Student: How does a binder cover a greasy patch while also accommodating the charged side chains around it? That is the problem at this site on a Cro-like protein.

The target sequence is MLREHIKSSGESQTVWADRLGIARSYLSDLLNGNKVPSLDLAVRIQRATKGAVPADSWIALPEQPAPASEAPEEDAA

The starting 79-residue minibinder is SNDAKYAFDKARRVKEENPGFKFEDAPPILRRWLPKARRNYKRDLKNGGHPSEETAELIFVAVEIAIKYVKRWRELKAQ

Co-folded model of the target and the binder:
Amino acid sequence: MLREHIKSSGESQTVWADRLGIARSYLSDLLNGNKVPSLDLAVRIQRATKGAVPADSWIALPEQPAPASEAPEEDAA
Amino acid sequence: SNDAKYAFDKARRVKEENPGFKFEDAPPILRRWLPKARRNYKRDLKNGGHPSEETAELIFVAVEIAIKYVKRWRELKAQ
């Protein structure tokens, strides 16, 4: 969501990092999924994107597990 | 202050209704966000006697997300 928002804005990641008050490398880590934001930063991102990137977008809600608890069983030959 | 207390009370009721949900079951990001919100709340009460608008927003966001997570977790456990 944030990566797509930045691309559609037409502004560089450097501009967005400065706007958010974070290092450019930290923003890159957020966009690559290597890091998750603090609560303060998540709220700042939500405000800076006018709600397009809501704070709850950083939480991986439990979904139907793609591998079910029993799914990784190898087939019986 | 009312909004912050209301949010915390709502979270408490959801936790009581879901006694199998433990703090360890929360995703790492919520285990960071919820204590941060509580610390900011306590700091603002100490400094100004009530939470700032910024702190109230942080609490509201963190609590609503936590409630959403617990409800989804409960749905998966019910399968």
């Amino acid at each position: 969501m944030l990566r797509e928002h930045i691309k559609s804005s037409g502004e560089s990641q450097t501009v967005w990092a400065d706007r958010l008050g974070i290092a450019r490398s930290y923003l890159s880590d957020l966009l690559n999924g290597n890091k998750v934001p603090s609560l303060d930063l998540a709220v700042r991102i939500q405000r800076a994107t006018k709600g397009a990137v809501p704070a709850d977008s950083w939480i991986a809600l439990p979904e139907q597990p793609a591998p079910a608890s029993e799914a990784p069983e190898e087939d019986a030959a | 202050s009312n909004d912050a207390k209301y949010a915390f009370d709502k979270a408490r009721r959801v936790k009581e209704e879901n006694p199998g949900f433990k703090f360890e079951d929360a995703p790492p990001i919520l285990r960071r966000w919820l204590p941060k919100a509580r610390r900011n709340y306590k700091r603002d009460l100490k400094n100004g006697g009530h939470p700032s608008e910024e702190t109230a927003e942080l609490i509201f966001v963190a609590v609503e997300i936590a409630i959403k997570y617990v409800k989804r977790w409960r749905e998966l456990k019910a399968q």

Tutor: The structures and outcomes we discuss are computed rather than measured, so real binding may differ. The binder lays its second and third helices across the target's nonpolar Val36, Leu39, Val43, Trp58 and Ile59, and forms salt bridges with target Asp40, Arg47 and Asp56. Each variant makes swaps in the parent sequence, meaning the best binder so far.

Student: Does the binder bind better with p.Trp33Phe, p.Ile65Tyr and p.Trp73Phe?

Tutor: No, it is predicted to bind far worse. In the parent, Trp33 of helix 2 hydrogen-bonds to the backbone of target Pro37 and nestles among target Leu39, Ala42, Trp58 and Ile59. In helix 3, binder Ile65 meets target Ala55, Asp56 and Ile59, while binder Trp73 grazes target Pro62. The variant has no reliable placement, and no single swap can take the blame.

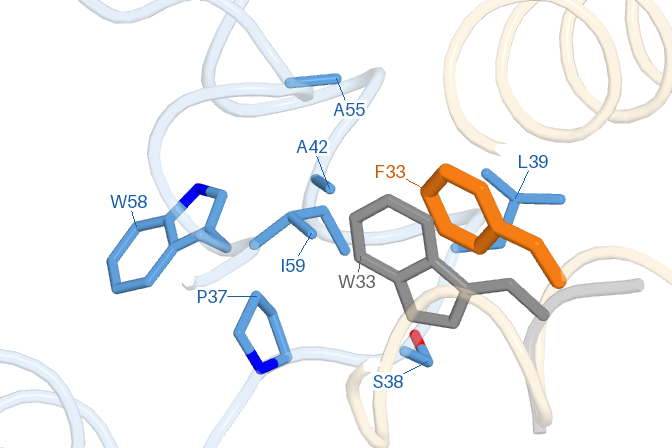
The p.Trp33Phe swap is overlaid on the parent's pose near target Pro37, Leu39 and Trp58, with the old side chain gray, the new one orange and target residues blue. In every panel, a dashed line is a polar contact in that particular model; the discussion ignores those that don't recur across predictions.

Student: How would you rate p.Lys36Leu, p.Trp73Tyr and p.Leu76Lys for affinity: positive, negative or null?

Tutor: Strongly negative, by prediction. Leucine cannot keep binder Lys36's salt bridge to target Asp40, and lysine replaces a leucine that rests against target Pro62, Glu63 and Gln64. Either change, or the smaller ring at 73, could contribute, but the new contacts are uncertain.

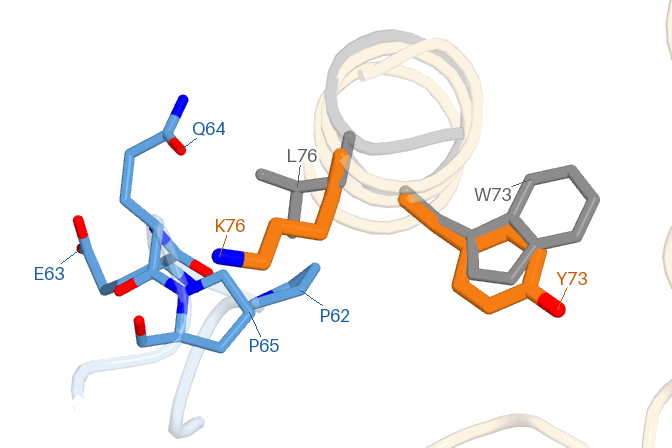
The p.Leu76Lys and p.Trp73Tyr swaps are overlaid on the parent's pose beside target Pro62 through Pro65.

Student: Does the variant with p.Asn18Asp, p.Leu58Thr and p.Ile67Val bind less well than the parent?

Tutor: No, it is expected to bind about as well. Binder positions 18 and 67 make no lasting target contact. In helix 3, Thr58 keeps leucine's contacts with target Leu39 and Val43 but loses target Asp40. The binder shifts, and its Ile65 leaves target Ala55. Threonine's methyl group may preserve enough nonpolar packing. The parent stays.

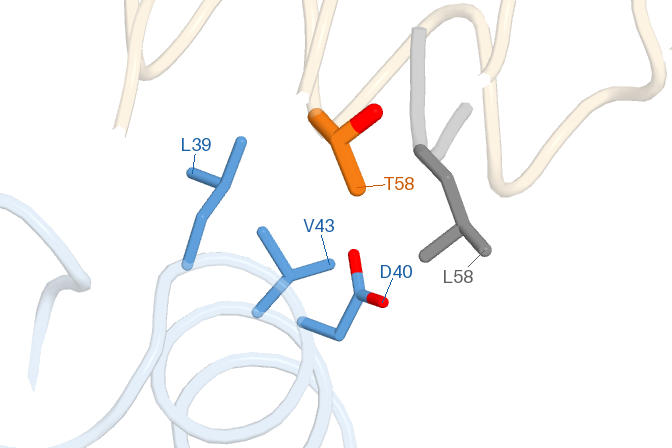
The p.Leu58Thr swap is shown with target Leu39, Asp40 and Val43.

Student: Would ordering p.Trp33Met, p.Leu58Lys and p.Tyr69Ala give me a better binder?

Tutor: No, a far worse one in the prediction, with no dependable pose. Methionine lacks tryptophan's ring NH, lysine brings charge beside target Leu39 and Val43, and alanine removes the ring lying against target Leu61 and Pro62. Any of these could hurt.

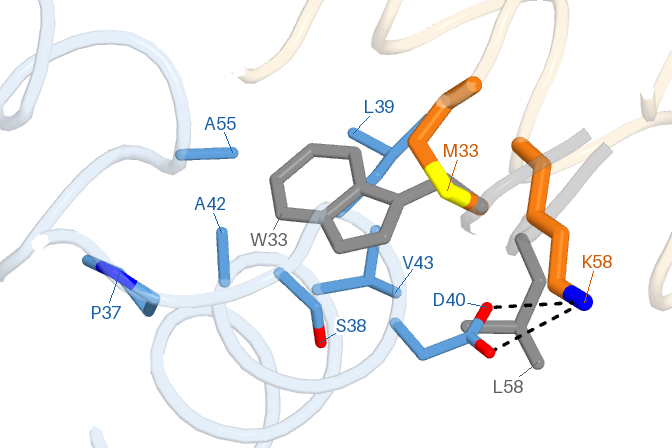
The p.Trp33Met and p.Leu58Lys swaps appear with target Pro37, Leu39, Asp40 and Val43.

Student: Do p.Lys36Gly, p.Leu58Val and p.Tyr69Arg leave binding intact?

Tutor: No, they impair predicted binding and leave the docking uncertain. Glycine gives up the bridge to target Asp40 and may loosen helix 2. Valine has less reach toward target Leu39 and Val43, and arginine replaces an aromatic contact with a flexible, charged chain. Their effects cannot be separated.

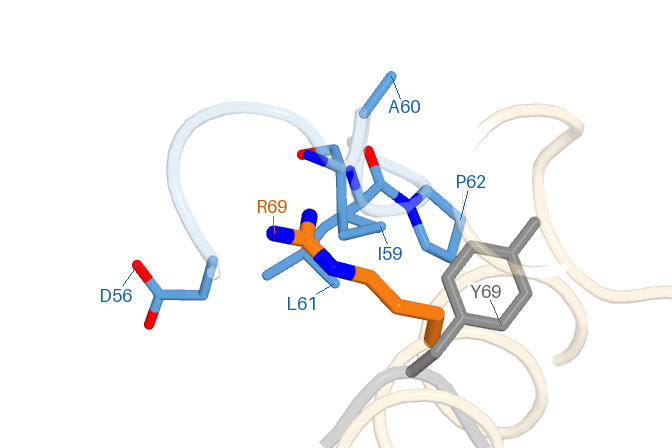
The p.Tyr69Arg swap is overlaid on the parent's pose near target Asp56, Leu61 and Pro62.

Student: Is binding better with p.Trp33Tyr, p.Ala62Val and p.Gln79Leu?

Tutor: No, it is modelled as worse, without a trustworthy arrangement. Tyrosine can donate a hydrogen bond, but with different geometry from tryptophan. Valine might crowd target Leu39, which binder Ala62 already touches. The binder's terminal Gln79 has no stable contact to lose.

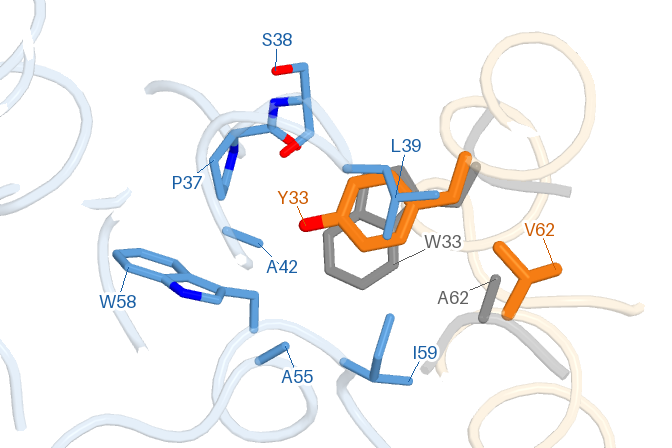
The p.Trp33Tyr and p.Ala62Val swaps are overlaid on the parent's pose near target Pro37, Leu39 and Trp58.

Student: Is p.Ile29Val positive, negative or null for affinity?

Tutor: Most likely null, as computed. In helix 2, isoleucine touches target Val36, Trp58 and Ile59. The shorter valine loses target Trp58 but keeps the other two as the pose shifts, which apparently suffices. The parent is unchanged.

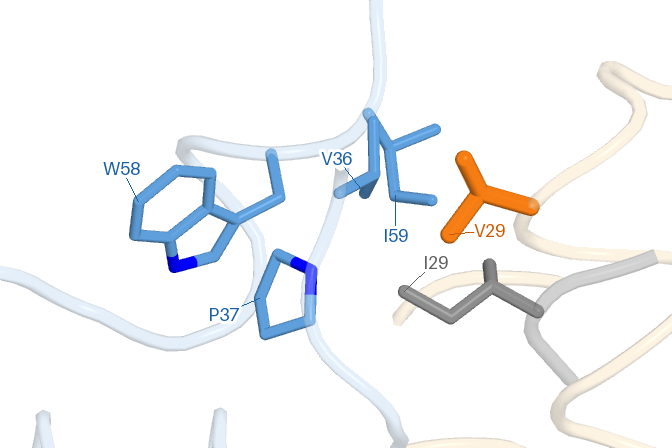
The p.Ile29Val swap is shown with target Val36, Trp58 and Ile59.

Student: Does a variant with only p.Trp33Phe bind less well than the parent?

Tutor: Yes, far less well in the prediction, and it finds no convincing pose. Phenylalanine is aromatic but smaller, and its ring cannot hydrogen-bond to the backbone of target Pro37. This site probably needs tryptophan's shape, its NH, or both.

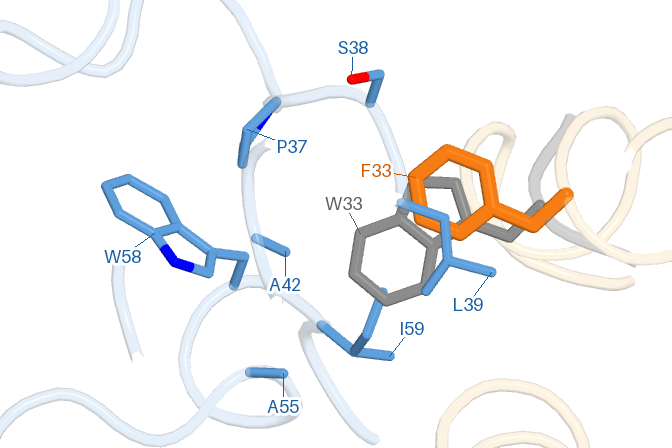
The p.Trp33Phe swap appears among target Pro37, Leu39, Ala42 and Trp58.

Student: Would ordering p.Ile29Leu, p.Ala56Ser and p.Val70Ile get me a better binder?

Tutor: Yes, a better one is predicted. Binder Leu29 keeps target Val36, Trp58 and Ile59 as partners, while positions 56 and 70 in helix 3 have no persistent ones. The pose shifts: binder Pro27 gains target Ile59, and binder Trp33 gains target Ala55. Meanwhile binder Lys68 leaves target Leu61, and binder Arg72 loses its hydrogen bond to the backbone of target Pro62. Leucine's different branching may help seat the helix, though its effect is not isolated. All three swaps enter the parent sequence.

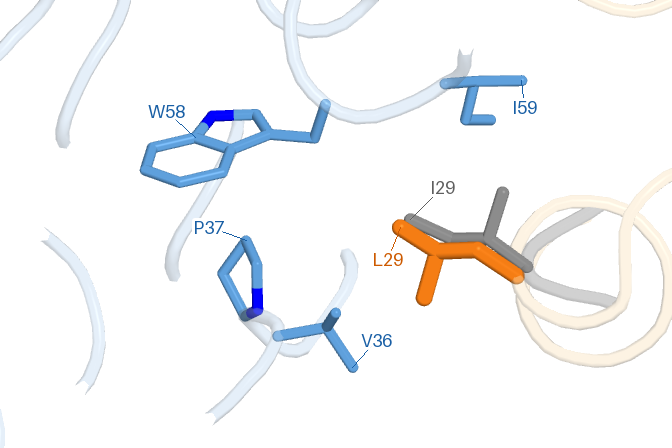
The p.Ile29Leu swap is shown near target Val36, Trp58 and Ile59, with the old binder overlaid on the new pose.

Student: Does binding stay intact with p.Lys68Gln, p.Leu76Ile and p.Lys77Arg?

Tutor: Yes, predicted binding is essentially untouched. At binder 68, the salt bridge to target Asp56 becomes a glancing contact. Binder Ile76 keeps target Pro62 and Glu63 and adds Gln64, while binder 77 remains unengaged. The bridge may be dispensable, or its loss offset. These swaps are not kept.

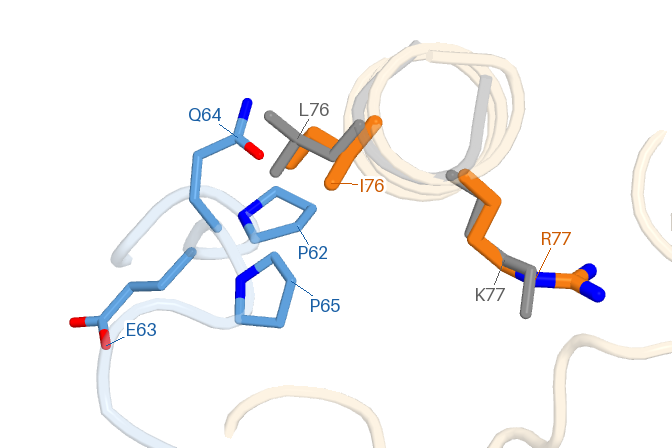
The p.Leu76Ile and p.Lys77Arg swaps appear beside target Pro62 through Pro65.

Student: Does the binder do better with p.Leu29Thr, p.Trp33Lys and p.Leu76Lys?

Tutor: No, computed binding is far worse, with no credible placement. Three largely nonpolar side chains become polar or charged. Burying lysine among target Leu39, Trp58 and Ile59 would probably be costly, though the other swaps may add to the damage.

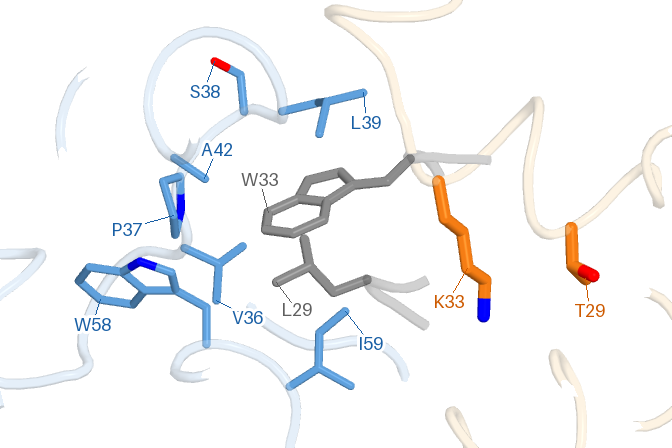
The p.Trp33Lys and p.Leu29Thr swaps are overlaid on the parent's pose near target Val36, Leu39, Trp58 and Ile59.

Student: How does p.Trp33Phe alone rate for affinity in the current parent?

Tutor: Strongly negative again, by prediction. Tryptophan here also lies against target Pro37 and Ala55, and keeps its hydrogen bond. With phenylalanine the pose is unresolved, so the inherited swaps do not appear to compensate.

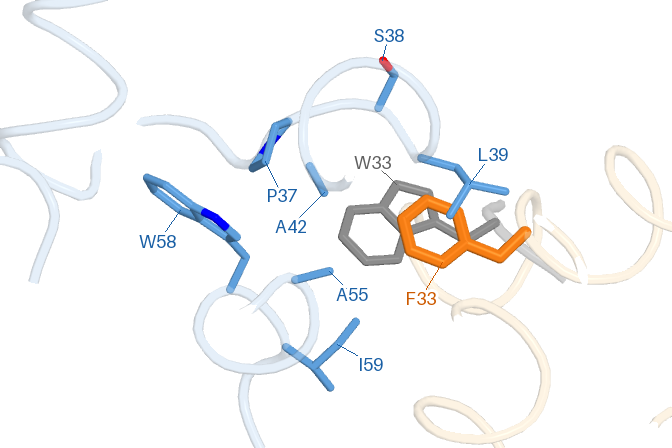
The p.Trp33Phe swap is shown with target Pro37, Ala55, Trp58 and Ile59.

Student: Does the p.Trp73Tyr variant bind less well than the parent?

Tutor: Yes, it is expected to bind less well. Tryptophan only brushes target Pro62, and tyrosine holds no consistent contact, although binder Arg72 regains its hydrogen bond to that proline's backbone. The larger ring may help, but these contacts do not fully explain the loss.

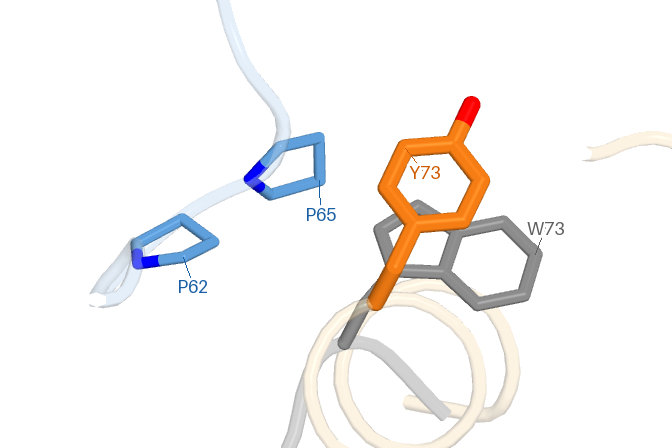
The p.Trp73Tyr swap appears near target Pro62 and Pro65.

Student: Would I get a better binder by ordering p.Pro27Ile, p.Leu29Tyr and p.Trp33Ile?

Tutor: No, a far worse one is predicted, and its position is uncertain. All three parent residues touch target Ile59. Removing proline may relax the binder's loop, tyrosine may crowd the patch, and isoleucine lacks tryptophan's broad face and ring NH.

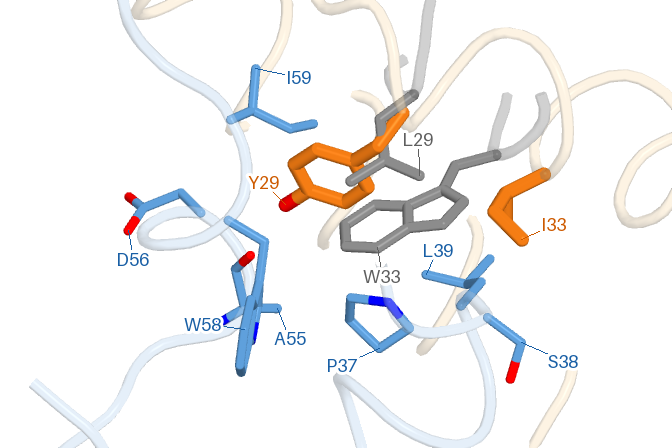
The p.Trp33Ile and p.Leu29Tyr swaps are overlaid on the parent's pose near target Pro37, Trp58 and Ile59.

Student: Do p.Leu29Asp, p.Arg32Glu and p.Glu57Gly leave binding intact?

Tutor: No, they impair modelled binding, and no clear pose emerges. Aspartate puts charge where leucine covers nonpolar surface. Binder Arg32 skims target Val36, Glu73 and Glu74, so glutamate there might be repelled. Glycine removes binder Glu57's salt bridge to target Arg47 and its contact with target Val43. Each is a plausible cost.

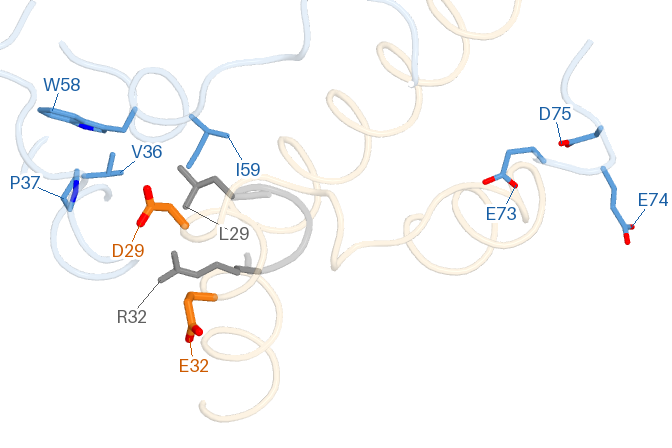
The p.Leu29Asp and p.Arg32Glu swaps are shown with target Val36, Trp58, Glu73 and Glu74.

Student: Does the binder bind better with p.Ala11Leu?

Tutor: Yes, better, according to the prediction. This position is in helix 1, and neither side chain keeps contact with the target. Elsewhere, binder Arg72 recovers its hydrogen bond to the backbone of target Pro62. Leucine may improve the binder's internal packing, but that is an inference. The swap joins the parent sequence.

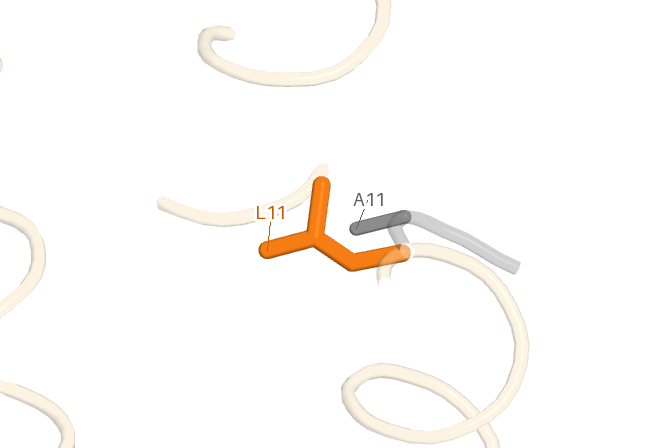
The p.Ala11Leu swap is shown with no target residue close enough to draw.

Student: Would you rate p.Pro35Leu, p.Lys36Arg and p.Ile59Val as positive, negative or null?

Tutor: Most likely positive for predicted affinity. In this parent, Lys36 hardly reaches target Asp40, whereas the longer arginine forms a salt bridge. Binder positions 35 and 59 make no regular target contact, though replacing proline could steady helix 2. Binder Ala62 gains target Leu39, binder Pro27 leaves target Ile59, and binder Arg72 loses its hydrogen bond. The three swaps share the credit and are carried forward.

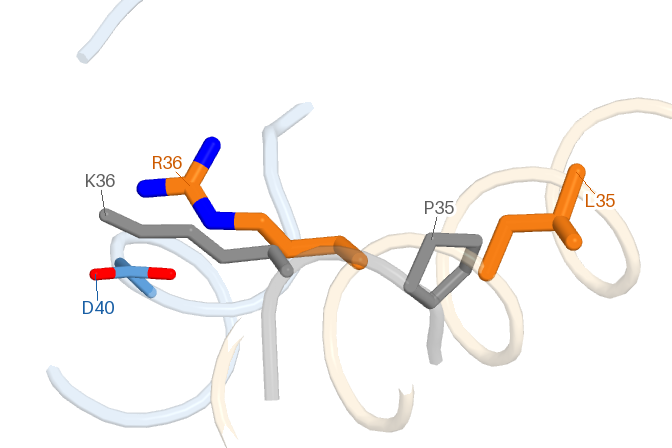
The p.Lys36Arg and p.Pro35Leu swaps appear with target Asp40.

Student: Which design is best overall?

Tutor: The one combining p.Ala11Leu, p.Ile29Leu, p.Pro35Leu, p.Lys36Arg, p.Ala56Ser, p.Ile59Val and p.Val70Ile. It is predicted to bind far better than the start, with a confidently modelled interface.

Its sequence is SNDAKYAFDKLRRVKEENPGFKFEDAPPLLRRWLLRARRNYKRDLKNGGHPSEETSELVFVAVEIAIKYIKRWRELKAQ

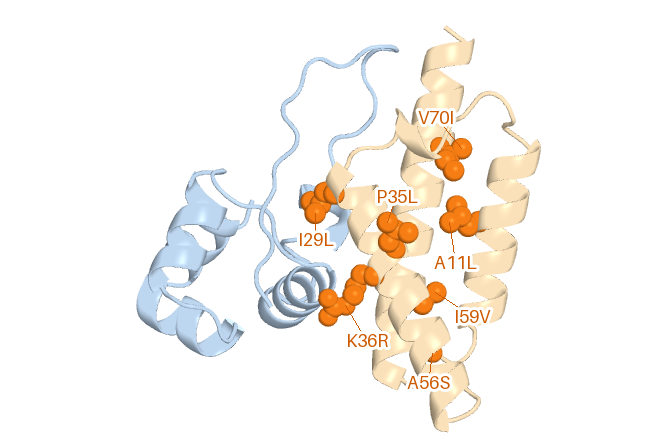
The whole final complex shows the target in pale blue, the binder in pale orange and the side chains that differ from the start as orange spheres.

Student: So what does this target want from a binder?

Tutor: Above all, the predictions favor tryptophan at binder 33, covering nonpolar surface while hydrogen-bonding to the backbone of target Pro37. Around it they favor aliphatic side chains, with leucine at binder 29, though isoleucine and valine are tolerated. Binder Leu30, Leu58, Val61, Ala62 and Ile65 complete that patch, while binder Tyr69, Trp73 and Leu76 gather around target Pro62. Of those eight, only Trp73 is tested alone, and it beats tyrosine.

At the rim, the favored design pairs binder Arg36, Glu57 and Lys68 with target Asp40, Arg47 and Asp56 respectively, although the last pair seems negotiable. Away from the interface, leucine is preferred over alanine at binder 11. The predictions argue against replacing binder Trp33, even with another aromatic residue. More tentatively, because those swaps come in groups, they argue against putting charge on the greasy patch or glycine in the contacting helices.